# Minibinder mutations against a PPOX class F420-dependent oxidoreductase

The target was a PPOX class F420-dependent oxidoreductase from the Terrabacteria group.

Target sequence: MTSIPASHRLLLDAQVGVLATVSATGAPQATALWFLFDEADGAVRFSLNTARQKTKNLRTRPEASFLVLDPANPYRTIELRGSVEVAPDDDYAFAAQVGAKYGGVDLRTMDQPGETRVVATLRPRKVLTWGE

Starting binder: DKEIRKKIFELQFKVNYLLDIIQDNFADDDKVGIKLAATLYRFLLQLIDLMENGNYEEKVKYYKIINKEFREFKKEFDKELEEELRRQ

This is the structural model for those sequences.
């Protein structure tokens, strides 16, 4: 797996990043979202609601790009490209790990009735950095 | 101090949730959806900055202001979403 350069590692502690997914028609779509970087395996993971378009996109076209900019210097960026694996998180175990990063927010209480969560795992095949 | 940080993140989640709802339900070139998203991104940027740069008193003060503005905006958002869903 491609490693995260030490020069840009702290960008992965940011509050939000941008995930780009590809719709069934081939159109790219990008949104801001919460994320969790796992230093042990080098993956970035997202707690996604099953009802969202981005989740549907990833289920049919797993290629994605994930970008974080430094708000103090937006020319300083890190981008992770790779294929995303989607797995169930029906018991919200992964969502709780995300909530811990964000002040202990309980994602189960924030979702609408009937919605469930998945964990989307991006293991980078390519890491691109700008600005040093 | 933990409690105000959690409230700010909860509001950030609510903003992100509505941005996702726009993506799910409005066409990319829909002017109403674009306008709603612009306001939501402004809320998101304010909340991120407050978390990064606000001291405790600033967090308490500006959370209350932003949350009040968000609640008023949410009324407009819900009306526009309801109208959009009826058209579908």
């Amino acid at each position: 797996m491609t490693s995260i350069p030490a020069s840009h590692r702290l960008l992965l502690d940011a509050q939000v990043g941008v995930l780009a997914t590809v719709s069934a028609t081939g159109a790219p779509q990008a949104t801001a979202l919460w994320f969790l970087f796992d230093e042990a395996d080098g993956a970035v993971r997202f707690s996604l609601n099953t009802a969202r378009q981005k989740t549907k996109n990833l289920r049919t076209r797993p290629e994605a790009s994930f970008l974080v900019l430094d708000p103090a210097n937006p020319y300083r960026t890190i981008e992770l490209r790779g294929s995303v694996e989607v797995a169930p998180d029906d018991d919200y175990a992964f969502a709780a790990q995300v909530g811990a990063k964000y002040g202990g927010v309980d994602l189960r209480t924030m979702d609408q009735p009937g919605e469930t969560r998945v964990v989307a795992t991006l293991r980078p095949r390519k890491v691109l950095t700008w600005g040093e | 101090d933990k409690e105000i940080r959690k409230k700010i993140f909860e509001l950030q989640f609510k903003v992100n949730y509505l941005l996702d709802i726009i993506q799910d339900n409005f066409a990319d070139d829909d002017k109403v959806g674009i306008k709603l998203a612009a306001t939501l991104y402004r809320f998101l940027l304010q909340l991120i900055d407050l978390m990064e740069n606000g001291n405790y008193e600033e967090k308490v003060k500006y959370y209350k202001i932003i949350n009040k503005e968000f609640r008023e905006f949410k009324k407009e958002f819900d009306k526009e979403l309801e109208e959009e869903l009826r058209r579908q």

All structures and binding effects described here were computed, not measured.

## Lysine 6 to threonine, tyrosine 17 to lysine, aspartate 20 to tryptophan, methionine 51 to tyrosine

When these four mutations were introduced, the predicted complex was far weaker. In the template (the best binder so far), Tyr17 hydrogen-bonded to target Glu115 and Asp20 formed a salt bridge with target Lys54, while Lys6 lay against the target's Gly103–Val105 loop and Met51 against its Gln15. The mutant could not be placed reliably, and no single mutation could be blamed.

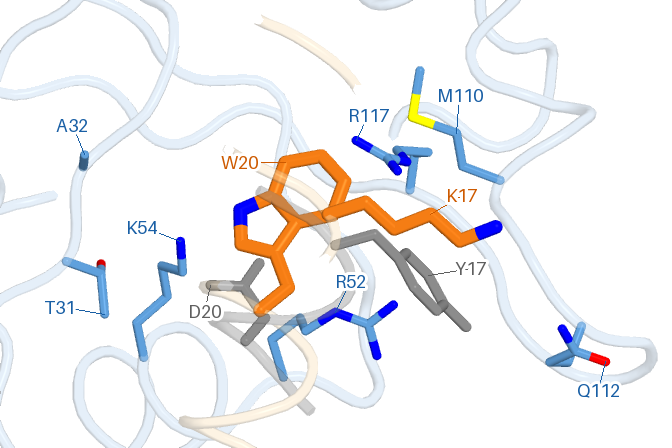
Aspartate 20 to tryptophan and tyrosine 17 to lysine near target Arg52, Lys54 and Met110, with old side chains gray, new ones orange and target residues blue. These views use one predicted model apiece and draw its polar contacts as dashes; the discussion ignores those that don't recur across predictions.

## Phenylalanine 9 to leucine, tyrosine 17 to arginine, aspartate 20 to glutamate, isoleucine 21 to leucine

Bearing these substitutions, the binder was predicted to bind much less strongly. Its Phe9 had rested against target Gln15, Trp34, Tyr102 and Gly103, whereas Ile21 only grazed target Arg52. Losing the rings at 9 and 17 may have mattered, but no dependable binding geometry emerged to show it.

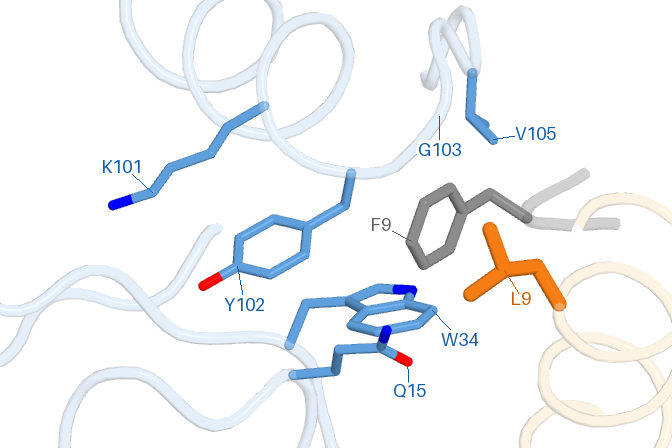
Phenylalanine 9 to leucine beside target Gln15, Trp34 and Tyr102.

## Glutamate 52 to aspartate

The model suggested that this mutation raised affinity. The shorter acid kept the hydrogen bond to target Gln15, perhaps with less flexibility to surrender, and binder Gln23 gained contact with target Gln53. This mutant became the template.

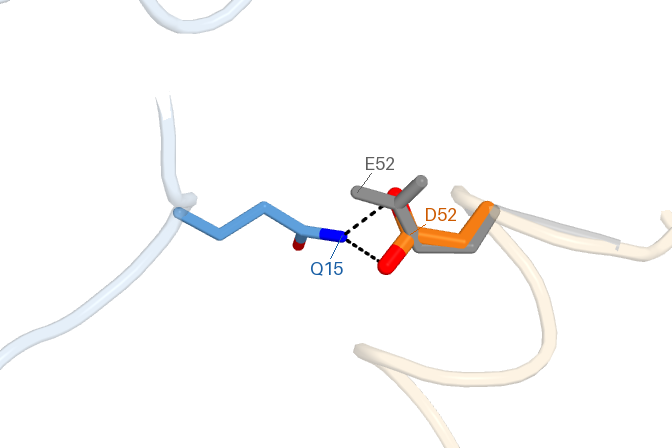
Glutamate 52 to aspartate beside target Gln15.

## Glutamate 72 to lysine

Predicted binding after this charge reversal was reduced, and the template stayed. Neither side chain, on the binder's third helix, steadily touched the target. Binder Gln23 lost its contact with target Gln53, but the link to position 72 was unclear.

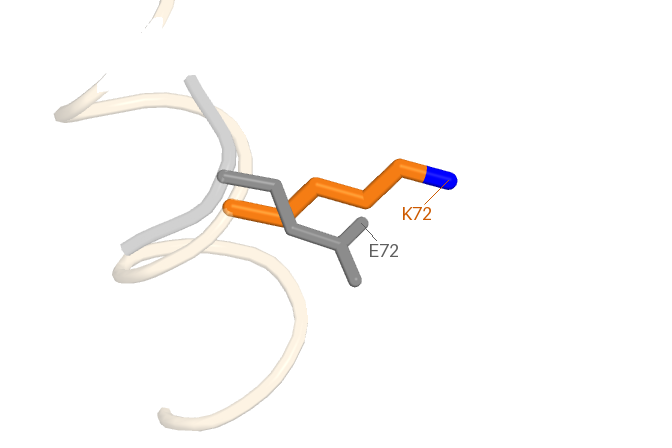
Glutamate 72 to lysine, with no target residue close enough to draw.

## Phenylalanine 9 to tyrosine, glutamate 10 to glycine, isoleucine 22 to threonine, glutamate 72 to lysine

The modelled interface after these mutations was plausibly more stable. Binder Tyr9 kept the contacts with target Gln15, Trp34 and Tyr102 but not Gly103. Gly10 merely brushed target Val105, where glutamate had packed against both Val105 and Met110. Positions 22 and 72 made no lasting contact, and binder Asp24 replaced Gln23 in packing against target Gln53. The gain could not be assigned to any one mutation, and all four entered the template.

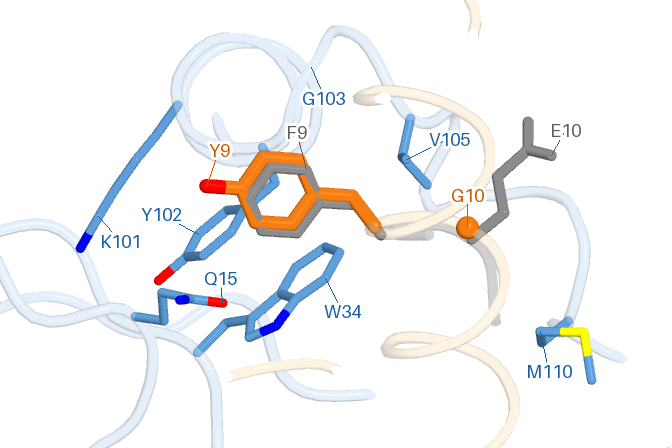
Phenylalanine 9 to tyrosine and glutamate 10 to glycine near target Trp34, Tyr102 and Val105.

## Aspartate 24 to glutamate

This mutant, set against the template, was a far weaker predicted binder. Binder Asp24 had packed against target Arg52 and Gln53, forming a salt bridge with the former and a hydrogen bond to the latter's backbone. Glutamate kept only the salt bridge, and binder Gln12 and Tyr17 also lost packing. The extra methylene probably pushed the carboxylate out of position, so charge alone did not suffice.

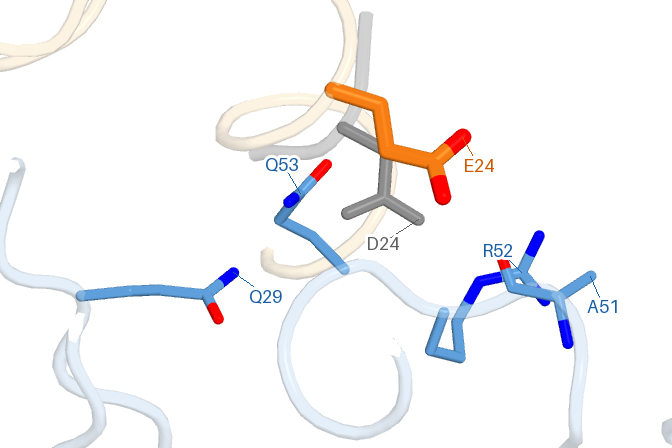
Aspartate 24 to glutamate beside target Arg52 and Gln53.

## Tyrosine 17 to leucine

When leucine was introduced here, the computed complex was much weaker. In this template, binder Tyr17 packed against target Met110, and leucine did too. The contacts therefore did not explain the loss, although the ring may have offered a broader surface.

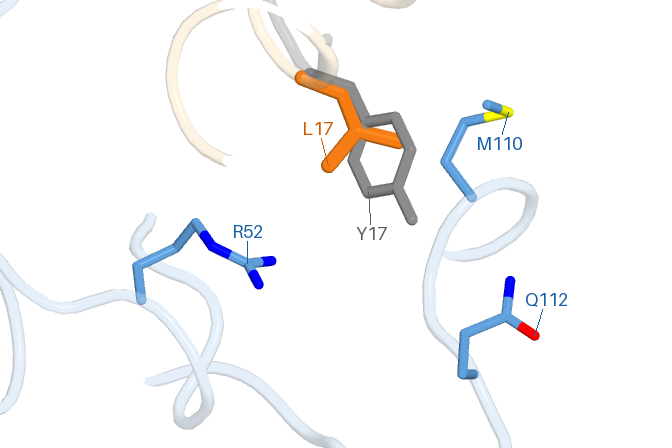
Tyrosine 17 to leucine near target Arg52, Met110 and Gln112.

## Tyrosine 9 to methionine

Bearing methionine at position 9, the binder was expected to bind far less strongly, and its position on the target became uncertain. A flexible chain probably could not replace a flat ring against target Gln15, Trp34 and Tyr102.

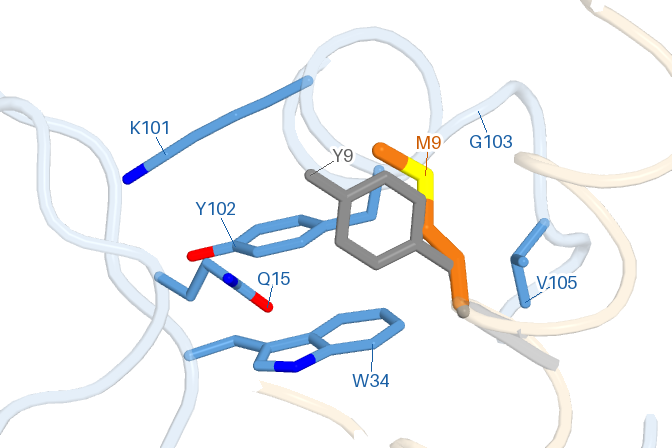
Tyrosine 9 to methionine, overlaid on the template's pose, near target Gln15, Trp34 and Tyr102.

## Tyrosine 9 to phenylalanine, phenylalanine 13 to valine, tyrosine 17 to isoleucine, aspartate 24 to tyrosine

The model suggested that these mutations left affinity far lower, with no trustworthy placement. Binder Phe13 had reached target Trp34, Val105, Leu107 and Met110, a hydrophobic patch that valine seemed too small to span. However, positions 17 and 24 had each proved sensitive alone, so the cause remained unresolved.

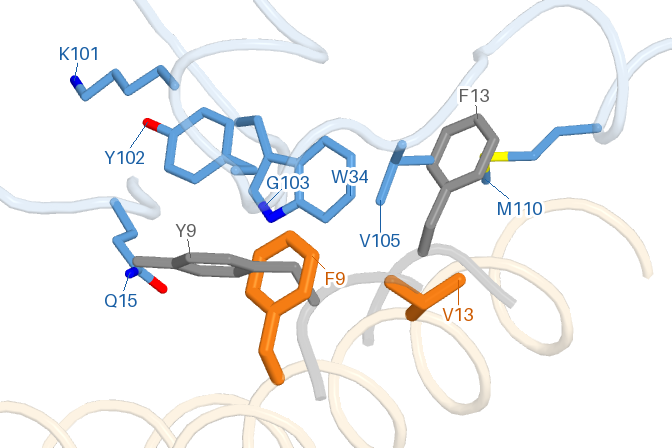
Tyrosine 9 to phenylalanine and phenylalanine 13 to valine near target Trp34, Tyr102 and Met110.

## Tyrosine 9 to tryptophan

Predicted binding after this mutation was about unchanged. Tryptophan retained target Gln15 and Tyr102 but lost Trp34, while binder Lys6 and Lys14 lost packing against target Val105 and Met110, respectively. The site apparently accepted a larger ring without rewarding it, and Tyr9 stayed.

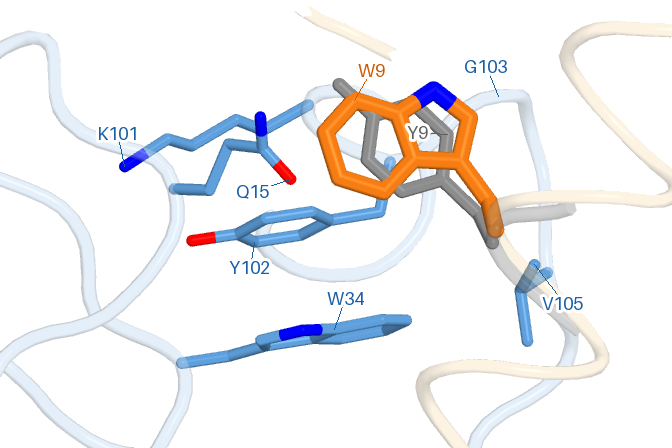
Tyrosine 9 to tryptophan beside target Gln15, Trp34 and Tyr102.

## Asparagine 16 to leucine

The computed interface after this mutation was plausibly more stable. Asparagine, on the binder's first helix, had only skimmed target Trp34, whereas leucine packed against Ala32, Leu33 and Trp34. A nonpolar side chain probably suited this hydrophobic stretch better than an amide. Leu16 joined the template.

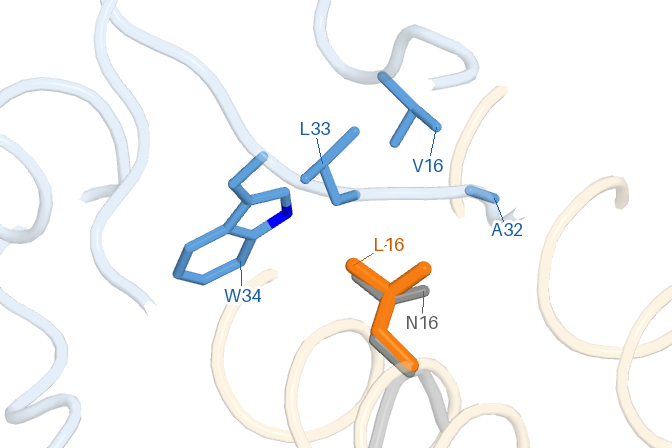
Asparagine 16 to leucine beside target Ala32, Leu33 and Trp34.

## Glycine 10 to glutamate

This reversion, set against the template, was a roughly equivalent predicted binder. Glutamate restored packing against target Val105, and binder Tyr9 regained target Gly103. Glycine thus seemed inessential to the earlier four-mutation gain, though it remained in the template.

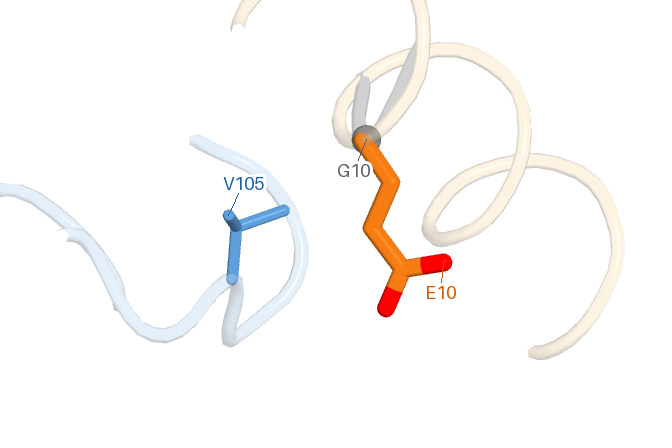
Glycine 10 to glutamate beside target Val105.

## Lysine 6 to isoleucine

When isoleucine was introduced, the modelled complex was about as tight as before. It added target Gly104 to lysine's contacts with Gly103 and Val105, and binder Tyr9 reached Gly103. Extra contact with this glycine-rich loop apparently offered little, so Lys6 stayed.

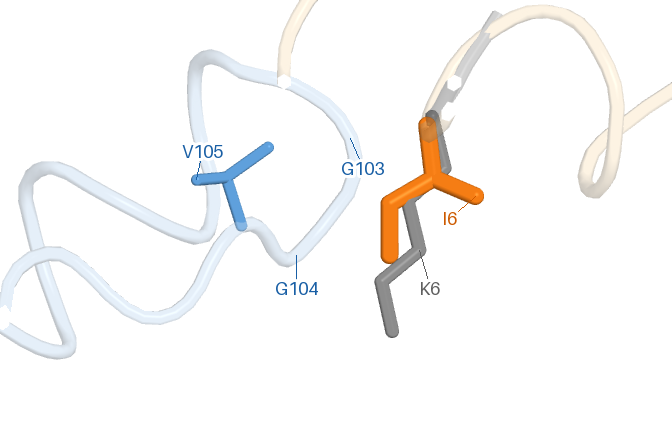
Lysine 6 to isoleucine along target Gly103, Gly104 and Val105.

## Leucine 16 to tyrosine

Bearing tyrosine at position 16, the binder was predicted to bind less strongly. The ring kept target Leu33 and Trp34 but lost Ala32, and renewed contact between binder Tyr9 and target Gly103 did not compensate. The site probably favored leucine's compact, wholly nonpolar shape.

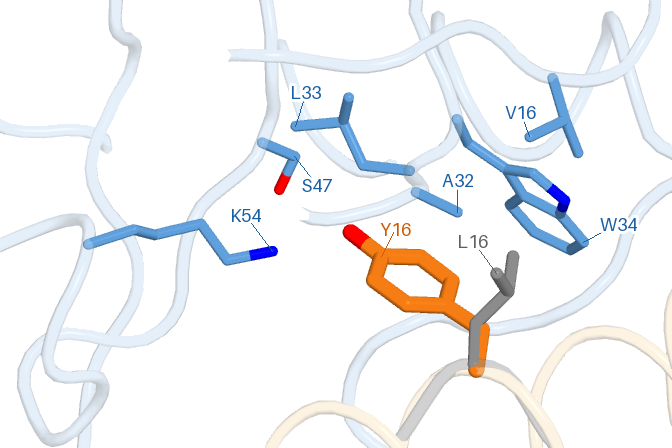
Leucine 16 to tyrosine near target Ala32, Leu33 and Trp34.

## Leucine 47 to serine

The model suggested that this mutation left affinity about where it was. Both side chains, on the binder's second helix, made only glancing contact with target Gln15, so little was presumably at stake. The template kept leucine.

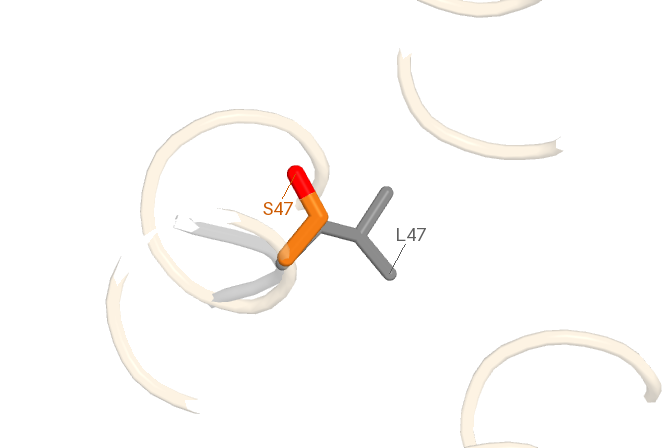
Leucine 47 to serine, with no target residue close enough to draw.

## Glutamine 12 to lysine, leucine 16 to methionine, tyrosine 41 to tryptophan, aspartate 52 to leucine

Predicted binding after these mutations was greatly reduced, and no convincing complex formed. Binder Gln12 had hydrogen-bonded to target Gln15 and Trp34, and binder Asp52 to Gln15. Disturbing that network was a plausible cause, but could not be separated from the changes at 16 and 41.

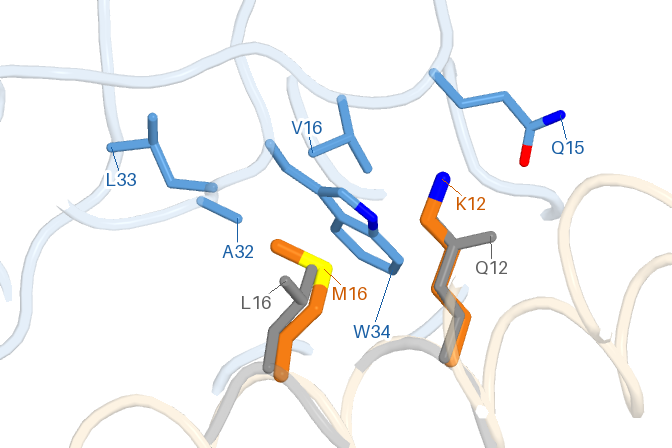
Leucine 16 to methionine and glutamine 12 to lysine, overlaid on the template's pose, near target Gln15, Ala32 and Trp34.

## Tyrosine 41 to aspartate

The modelled interface after this mutation was plausibly as stable as before. Tyrosine's faint contact with target Ala32 disappeared, as did the packing of binder Asp24 against target Arg52. Position 41 appeared peripheral, and the template stayed.

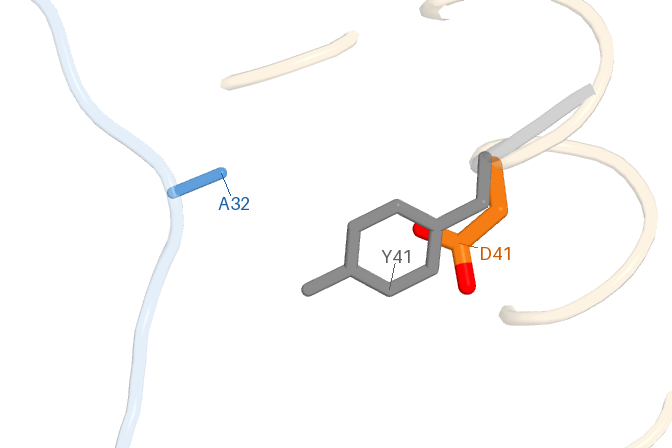
Tyrosine 41 to aspartate near target Ala32.

## The resulting binder and the target's preferences

The best design carried Tyr9, Gly10, Leu16, Thr22, Asp52 and Lys72. It was predicted to bind far better than the starting binder, with a confidently modelled interface.

Final binder: DKEIRKKIYGLQFKVLYLLDITQDNFADDDKVGIKLAATLYRFLLQLIDLMDNGNYEEKVKYYKIINKEFRKFKKEFDKELEEELRRQ

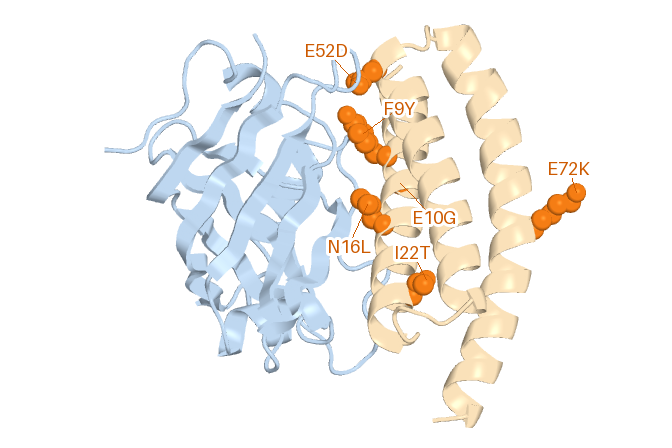
The final complex, with the target pale blue, the binder pale orange and side chains that differ from the start as orange spheres.

The predictions favored a first helix with a hydrophobic face centered on target Trp34: an aromatic ring at binder position 9, leucine at 16, and tyrosine at 17 against target Met110. Binder Phe13 lay at the heart of this face, though it was never changed alone.

Polar contacts framed that face. Binder Asp20 and Asp24 paired with target Lys54 and Arg52, and Asp24 also bonded to the backbone of target Gln53. Target Gln15 hydrogen-bonded with binder Gln12, Asp52 and the backbone of Ile48. At both 24 and 52, the predictions preferred aspartate to glutamate.

They disfavored methionine at 9, tyrosine at 16, leucine at 17 and, when introduced alone, lysine at 72. Binder positions 6, 10, 41 and 47 tolerated the single mutations tried, and looked like the safest places to vary.